Q: What is the exposed methionine at the edge of this site?

A: It is the first residue of the target, a thioredoxin family protein from Synechococcales. The site combines it and nearby loops with two helices, and the binder is a nanobody. All structures and outcomes here are model predictions, untested by experiment.

Q: I'll number each chain sequentially, without an antibody scheme.

Target: MRVVQLTLYSRVGCCLCKGLEDKLRDISWQKIHPQLDFSVKNIDGFEVTDDERARFSMEVPVLTLHSTKGSLVELPRVSPRLRGKDLAIWLHKQIQMNIERVN

Starting nanobody: EVQLVESGGGLVQAGGSLRLFCAASGFTVSDYVMAWLRQAPGKRREWVALINVLDLTIYADSVKDRFTISRDNAKNTVSLQMNSLKPEDTAIYFCARFLDGPPDLWGQGTQVTVSS

Here is the predicted structure of the unmutated complex.
């Protein structure tokens, strides 16, 4: 099974970003997608390239999927009402729909 | 003691179908991520299908739309329905359990041979 990187691009002080981060950290990824790695990148930090900043800075929070061989895929905006199990189901469907592009 | 036992393998013609079964003992399959993997002669073991604790499934590209993983909680089994079989599907098929990352329990495997 391929390792899938789920990345949240976030900004310090962004309430929507923090809210989404908290919901994503509440998911037991080992029980849903054991080869998924979740991380948060500060959009204003050194770890974000100039290209990523140009693409995402005005749109945070942004979720992306990436595999070691695939192109980076930007996910649709997460509905404010999605949380817990429903959020996990939604993310699973996004991963399934994008497996070929992430591969 | 925890154990996985695969069955249902055999010889089948290309285009045919086969259903594999994985019987678990010593634990409840619905509490874990369960998967099927396969290994062809001279090749490394590859992932085939996975079912998670929410009954959501993931498939390798090579088997998508042909194979279906399912779980029967009453029988404590996982199964793999394999349709439209190809010679490239010839392998030993293994059932596996995930605990904290990589698989921590495997069965002994069941041979599937697809003839042209």
């Amino acid at each position: 099974m391929r390792v899938v990187q789920l990345t949240l691009y976030s900004r310090v002080g962004c309430c929507l970003c923090k809210g989404l981060e908290d919901k994503l950290r509440d998911i037991s990824w080992q029980k849903i997608h054991p080869q998924l790695d979740f991380s948060v990148k500060n959009i204003d930090g050194f770890e974000v390239t100039d290209d990523e900043r140009a693409r995402f800075s005005m749109e945070v929070p942004v979720l992306t999927l990436h595999s070691t061989k695939g192109s980076l895929v930007e996910l649709p905006r997460v509905s404010p009402r999605l949380r817990g199990k429903d959020l996990a189901i939604w993310l699973h469907k996004q991963i399934q729909m994008n497996i070929e592009r992430v591969n | 003691e925890v154990q996985l036992v695969e069955s249902g393998g055999g010889l089948v013609q290309a285009g045919g179908s086969l259903r594999l079964f994985c019987a678990a003992s010593g634990f409840t399959v619905s509490d874990y991520v369960m998967a099927w993997l396969r290994q062809a002669p001279g090749k490394r073991r590859e992932w085939v299908a996975l079912i998670n604790v929410l009954d959501l499934t993931i498939y390798a590209d090579s088997v998508k739309d042909r194979f279906t993983i399912s779980r029967d909680n009453a029988k404590n089994t996982v199964s793999l329905q394999m349709n439209s079989l190809k010679p490239e599907d010839t392998a030993i098929y293994f059932c596996a359990r995930f605990l904290d990352g990589p698989p921590d329990l495997w069965g002994q495997g069941t041979q599937v041979t697809v003839s042209s």

Does the first round's edit, the binder's Phe98 to Leu in CDR3, do anything to binding?

A: Not really, it's predicted to be neutral. Phe98 rests on the target's Met1 and Pro34; leucine keeps only Pro34, which apparently suffices. The starting design remains the running best.

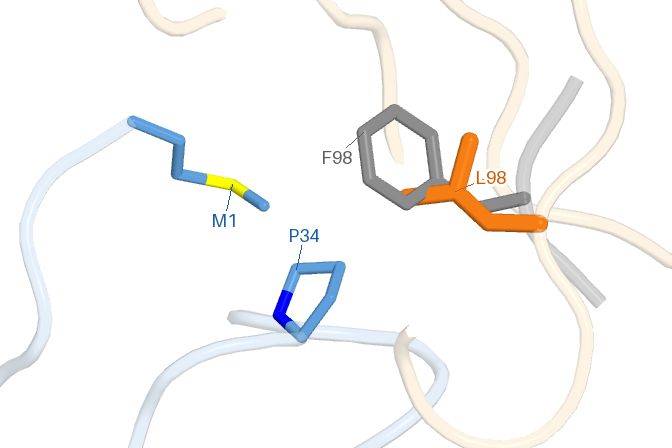
Phe98 to Leu by Met1 and Pro34, with the old side chain gray, the new orange and target residues blue. Here and below, any dashes link polar atoms that lie close in one sampled model; a bond that most other predictions lack is treated as absent in the text.

Q: True or false: Val33 to Leu in CDR1, with Leu56 to Arg in CDR2, boosts affinity.

A: False; predicted affinity falls, so both are dropped. Val33 lies against the target's Lys31 and Pro34, and Leu56 against its Ile89 and His92. The variant has no reliable pose; crowding or misplaced charge could be responsible.

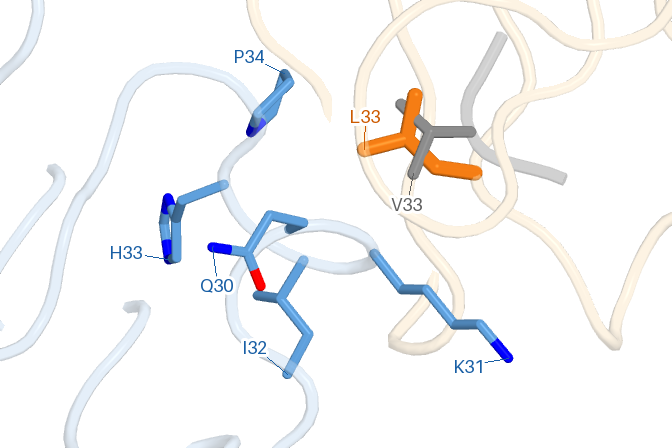
Val33 to Leu near the target's Lys31 and Pro34.

Q: Sort Ile58 to Gln in CDR2, with Phe98 to Tyr: stronger, weaker or no change?

A: Stronger, as modelled, making this the running best. Position 58 trades the target's His33 for Gln96 and keeps His92. Tyr98 keeps Pro34 but leaves Met1, and the binder's Leu50 loses Pro34. Glutamine may suit those polar neighbours, but neither edit can take sole credit.

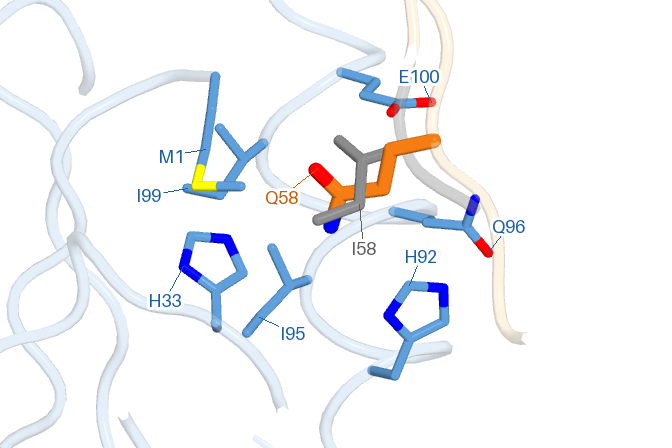
Ile58 to Gln among the target's His33, His92 and Gln96.

Q: Does Leu54 to Asn in CDR2 affect binding?

A: Yes, it's predicted to weaken it greatly, and Leu54 stays. Leucine nestles against the target's Ile32 and Lys85, while the variant cannot be placed with confidence. A polar amide probably makes a poor cover for isoleucine and lysine's hydrocarbon stem.

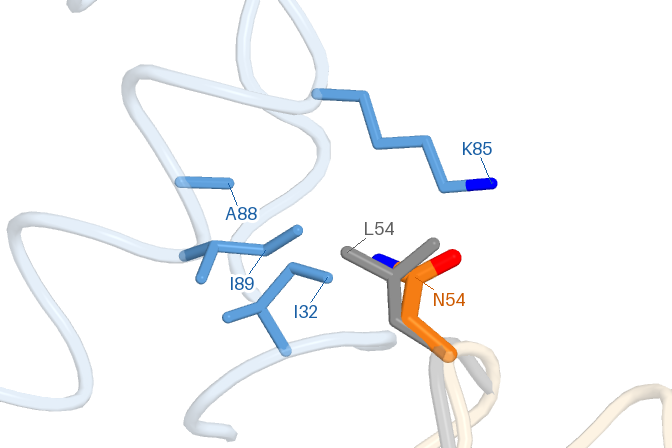
Leu54 to Asn, overlaid on the earlier pose, near the target's Ile32 and Lys85.

Q: True or false: Leu56 to Thr with Tyr59 to Lys, both in CDR2, raises affinity.

A: False; computed affinity drops, and neither is kept. Threonine may be too short to reach the target's Ile89 and His92 as leucine does. Tyr59 only grazes the target's Glu100, and without a trustworthy pose, lysine's role is unknown.

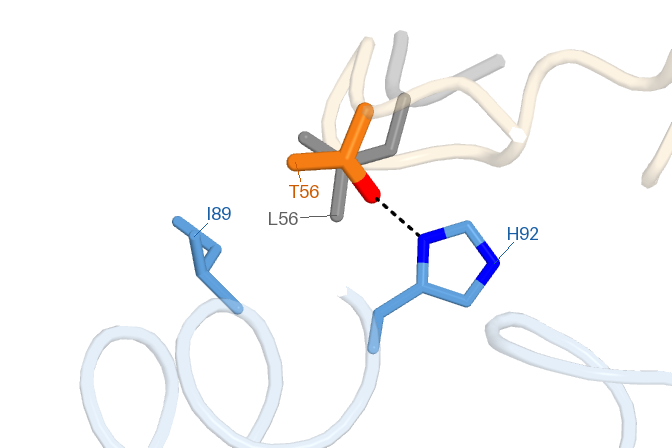
Leu56 to Thr by the target's Ile89 and His92.

Q: Which bin for Asn52 to Asp in CDR2: stronger, weaker or unchanged?

A: Much weaker in the prediction, so it is discarded. Asn52 sits against the target's Ile32 and hydrogen-bonds to its backbone. Aspartate, which yields no dependable pose, has the same shape but is charged and lacks the amide's hydrogen-bond donor, a likely explanation.

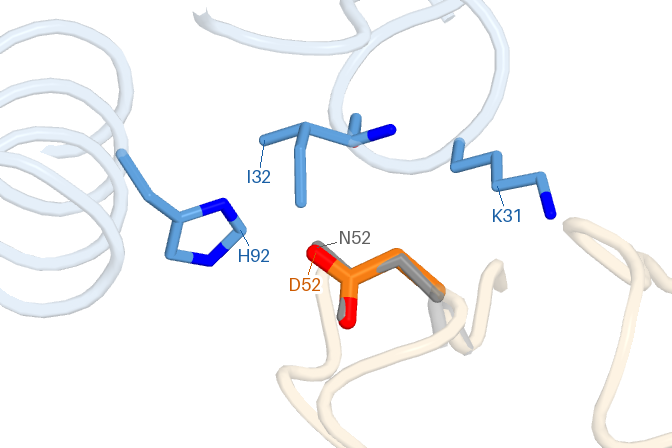
Asn52 to Asp, overlaid on the earlier pose, by the target's Ile32.

Q: Does Tyr59 to Phe, with Gly101 to Ala in CDR3, do anything?

A: Not really; predicted binding is level, and the running best stands. Position 59 swaps its brush with the target's Glu100 for a backbone hydrogen bond to Arg2. Ala101 settles on Pro34, which glycine only skims. The binder's Gln58 also bonds to His33, and its Asp61 pairs with Arg2. These contacts don't explain the lack of gain.

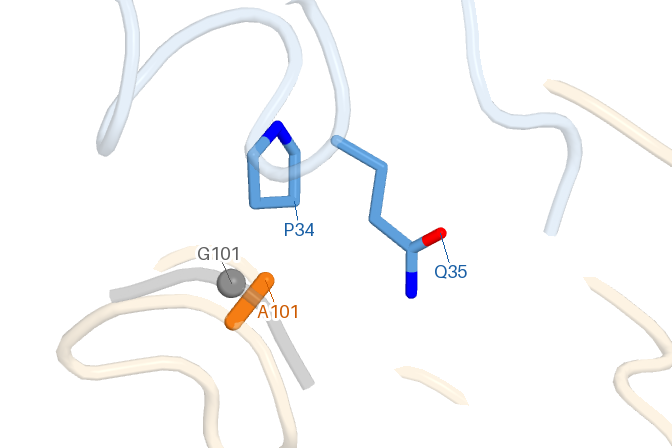
Gly101 to Ala by the target's Pro34 and Gln35.

Q: True or false: Asn52 to Ile improves affinity.

A: False; modelled affinity plunges, and Asn52 stays. The pose becomes uncertain. Isoleucine offers a hydrophobic surface, but its side chain cannot hydrogen-bond to the target's Ile32 backbone.

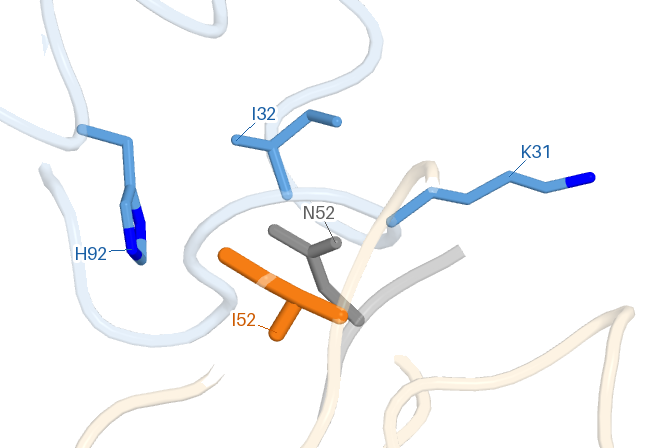
Asn52 to Ile, overlaid on the earlier pose, near the target's Lys31 and Ile32.

Q: Stronger, weaker or the same for Tyr98 to Lys with Gly101 to Glu?

A: Far weaker, by prediction, so both are set aside. No clear pose emerges. Both positions face the target's Pro34, whose nonpolar ring plausibly makes a poor partner for either charge.

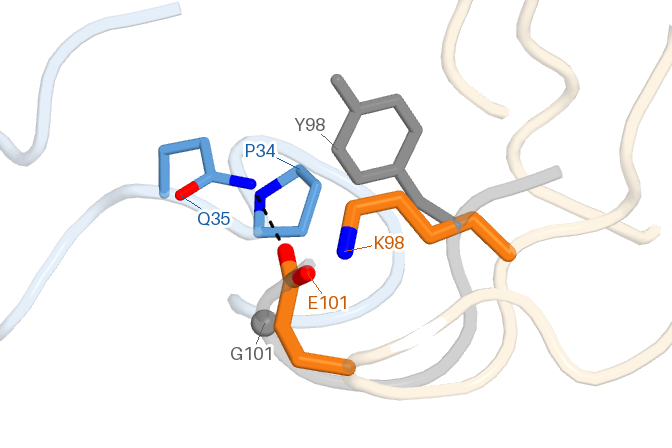
Tyr98 to Lys and Gly101 to Glu by the target's Pro34 and Gln35.

Q: Does Tyr98 to Met change binding?

A: Yes, it's expected to weaken it, so Tyr98 remains. The variant's placement is doubtful. Flexible methionine may cover the target's Pro34 less snugly than a ring or branched leucine.

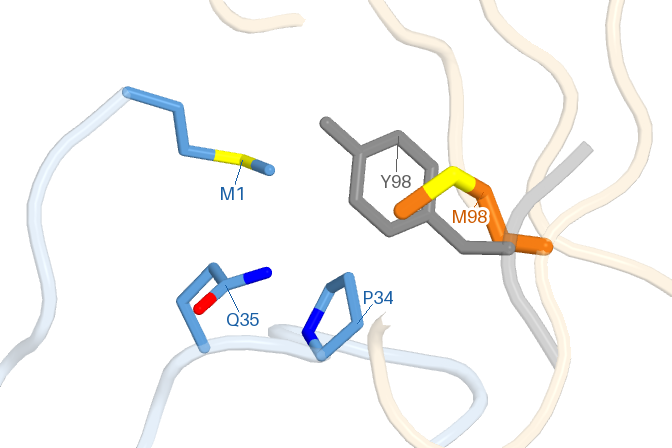
Tyr98 to Met near the target's Met1, Pro34 and Gln35.

Q: True or false: Asn52 to Leu with Tyr59 to Thr increases affinity.

A: False; predicted affinity falls steeply, and neither carries forward. The pose is unresolved. Leucine cannot supply asparagine's bond to the target's Ile32, a likelier cause than losing Tyr59's faint touch on Glu100.

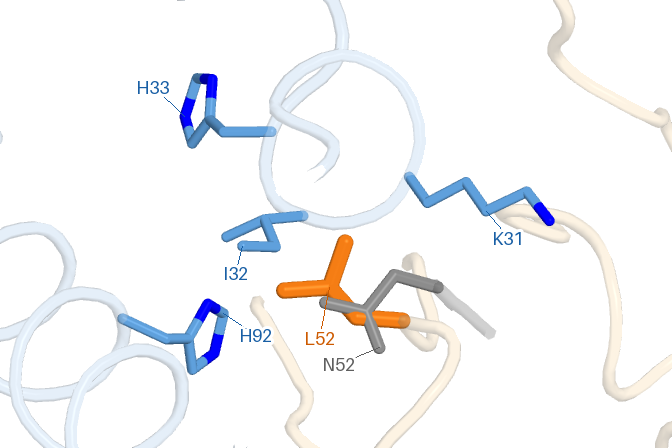
Asn52 to Leu near the target's Ile32 and His33.

Q: How would you sort Tyr98 to Thr?

A: As a much weaker predicted binder, and it is dropped. With no firm pose to inspect, the inference is that threonine is too small and polar to replace the ring against the target's Pro34.

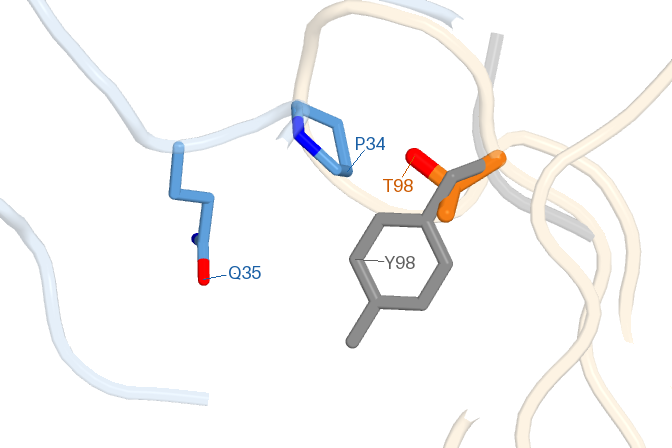
Tyr98 to Thr, overlaid on the earlier pose, by the target's Pro34 and Gln35.

Q: Does Leu50 to Val in CDR2 make a difference?

A: Yes, it greatly strengthens predicted binding and becomes the running best. Valine keeps leucine's contact with the target's Met1. The binder's Val33 now reaches Met1 too, Tyr98 hydrogen-bonds to Met1's backbone, and Gln58 bonds to His33. The shorter side chain seems to let the target's terminus settle closer.

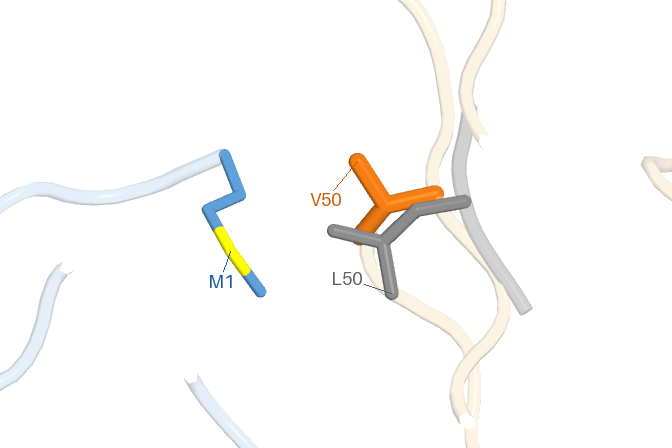
Leu50 to Val beside the target's Met1.

Q: True or false: Val50 to Thr with Gly101 to Glu lifts affinity.

A: False; computed affinity drops sharply, and both are rejected. No convincing pose remains. Threonine would put a hydroxyl against the target's oily Met1, and glutamate could disturb the backbone hydrogen bond Gly101 now shares with Pro34.

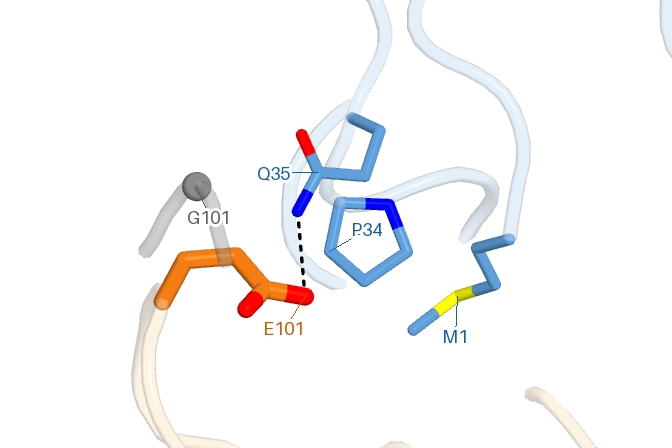
Gly101 to Glu near the target's Pro34 and Gln35.

Q: Which bin for Val53 to Trp with Leu56 to Ala, both in CDR2?

A: Far weaker, as modelled, leaving the running best unchanged. Val53 touches the target's Lys31, and their backbones hydrogen-bond. The variant's position is unclear, but tryptophan may crowd that pairing, while alanine probably falls short of Ile89 and His92.

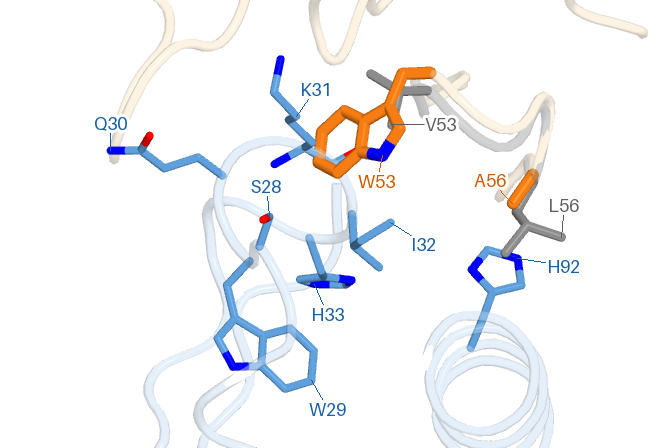
Val53 to Trp and Leu56 to Ala, overlaid on the earlier pose, near the target's Lys31 and His92.

Q: Does Val29 to Phe in CDR1, with Leu99 to Lys in CDR3, affect binding?

A: Yes, predicted binding strengthens, giving a new running best. Position 29 has no steady target contact before or after, and 99 still just skirts the target's Gln30. The binder's Asp31 exchanges a backbone hydrogen bond to the target's Lys31 for packing and a salt bridge. Meanwhile Val33 loses Met1, and Asp100 loses Gln30. The benefit looks indirect, perhaps from loop shape, and cannot be assigned to either edit.

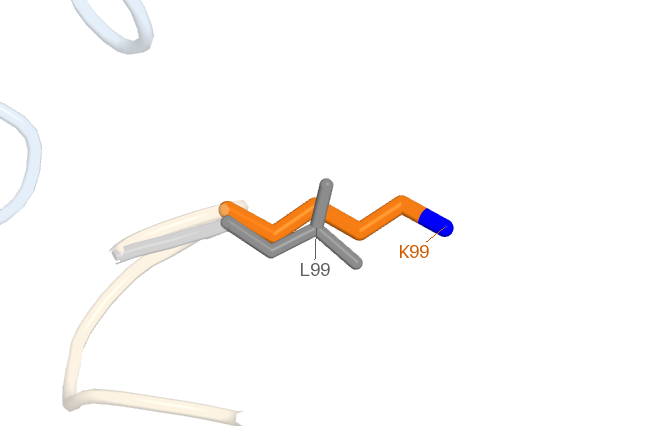
Leu99 to Lys, with no target residue close enough to draw.

Q: True or false: Asn52 to Trp boosts affinity.

A: False; expected affinity is much lower, and Asn52 stays. No pose is secure. Tryptophan can donate a hydrogen bond, but is probably too bulky to reach the target's Ile32 backbone as asparagine does.

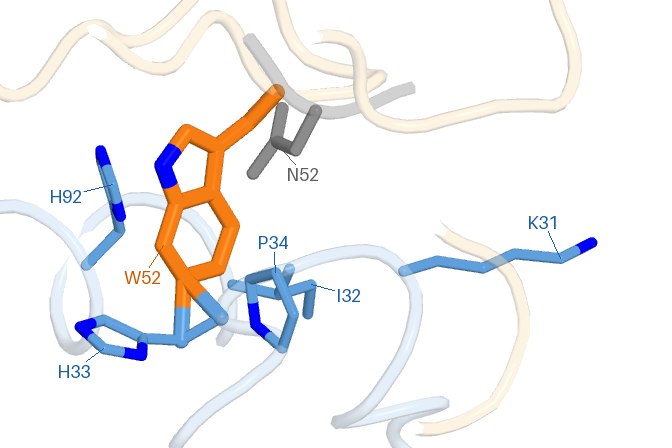
Asn52 to Trp near the target's Ile32 and His92.

Q: Stronger, weaker or level for Asn52 to Glu with Gly101 to Thr?

A: Much weaker in the model, so neither is kept. The binding geometry is uncertain. Glutamate lacks a side-chain donor for the target's Ile32, and branched threonine may strain the backbone bond to Pro34.

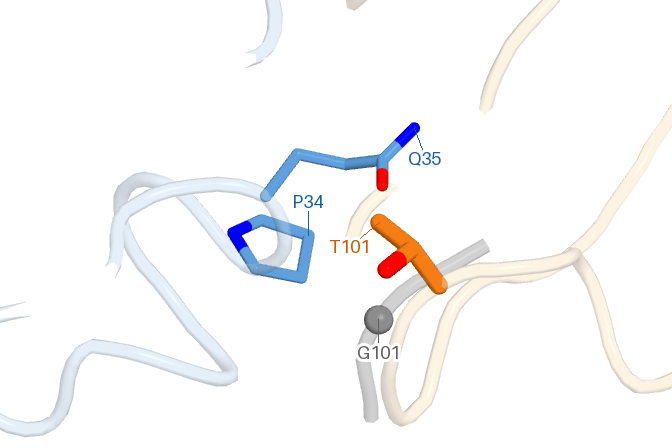
Gly101 to Thr, overlaid on the earlier pose, by the target's Pro34 and Gln35.

Q: Does Val50 to Leu with Asn52 to Met do anything?

A: Yes, predicted binding weakens greatly, and both are dropped. The pose is again unreliable. Leucine reverses the helpful trimming beside the target's Met1, and methionine gives up the amide that bonds to Ile32, so both may contribute.

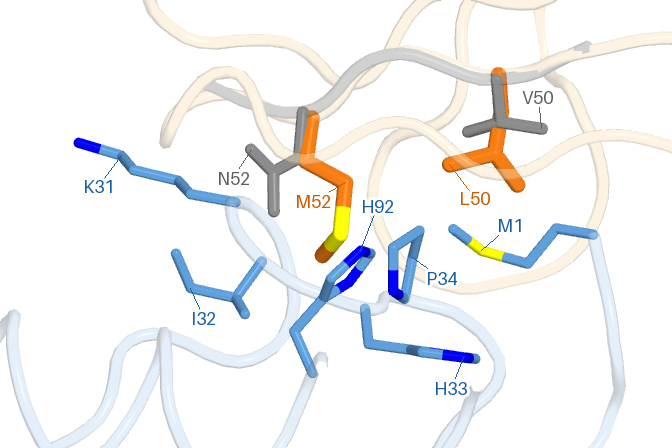
Val50 to Leu and Asn52 to Met, overlaid on the earlier pose, near the target's Met1 and Ile32.

Q: Which design is best overall?

A: The one carrying Val29 to Phe, Leu50 to Val, Ile58 to Gln, Phe98 to Tyr and Leu99 to Lys. It is predicted to bind far better than the start, with moderate confidence in its interface.

Final nanobody: EVQLVESGGGLVQAGGSLRLFCAASGFTFSDYVMAWLRQAPGKRREWVAVINVLDLTQYADSVKDRFTISRDNAKNTVSLQMNSLKPEDTAIYFCARYKDGPPDLWGQGTQVTVSS

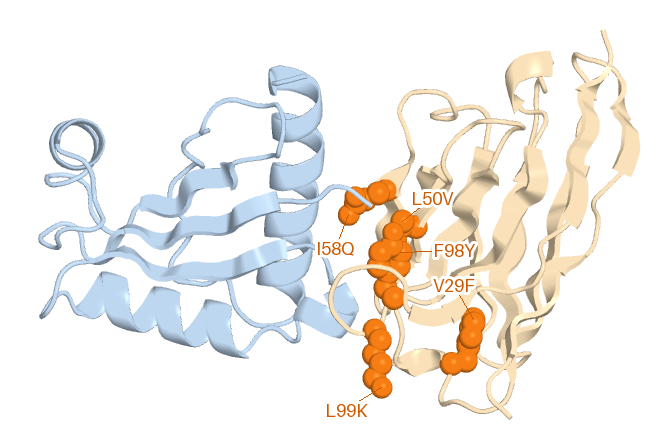
The final complex, with the target pale blue, the binder pale orange and changed side chains as orange spheres.

Q: What does this target want from a binder?

A: The predictions favor an interface centred on CDR2: asparagine at 52 for the target's Ile32 backbone, compact valine at 50 for Met1, and leucine at 54 for Ile32 and Lys85. Leucine at 56, covering Ile89 and His92, also looks useful, though it is only changed alongside other edits.

In CDR3, they favor a ring at 98 over the target's Pro34, with leucine tolerated in the starting design, and glycine or alanine at 101. Polar contacts complete the site: the binder's Gln58 with the target's His33 and Arg2, Asp31 with Lys31, and framework residues Asp61 and Lys64 with Arg2 and Glu100, respectively.

They disfavor replacing Asn52, adding bulk at 50, making 54 polar, and putting a small polar or flexible side chain at 98. Charges facing the target's Pro34 also look risky, on the evidence of paired edits.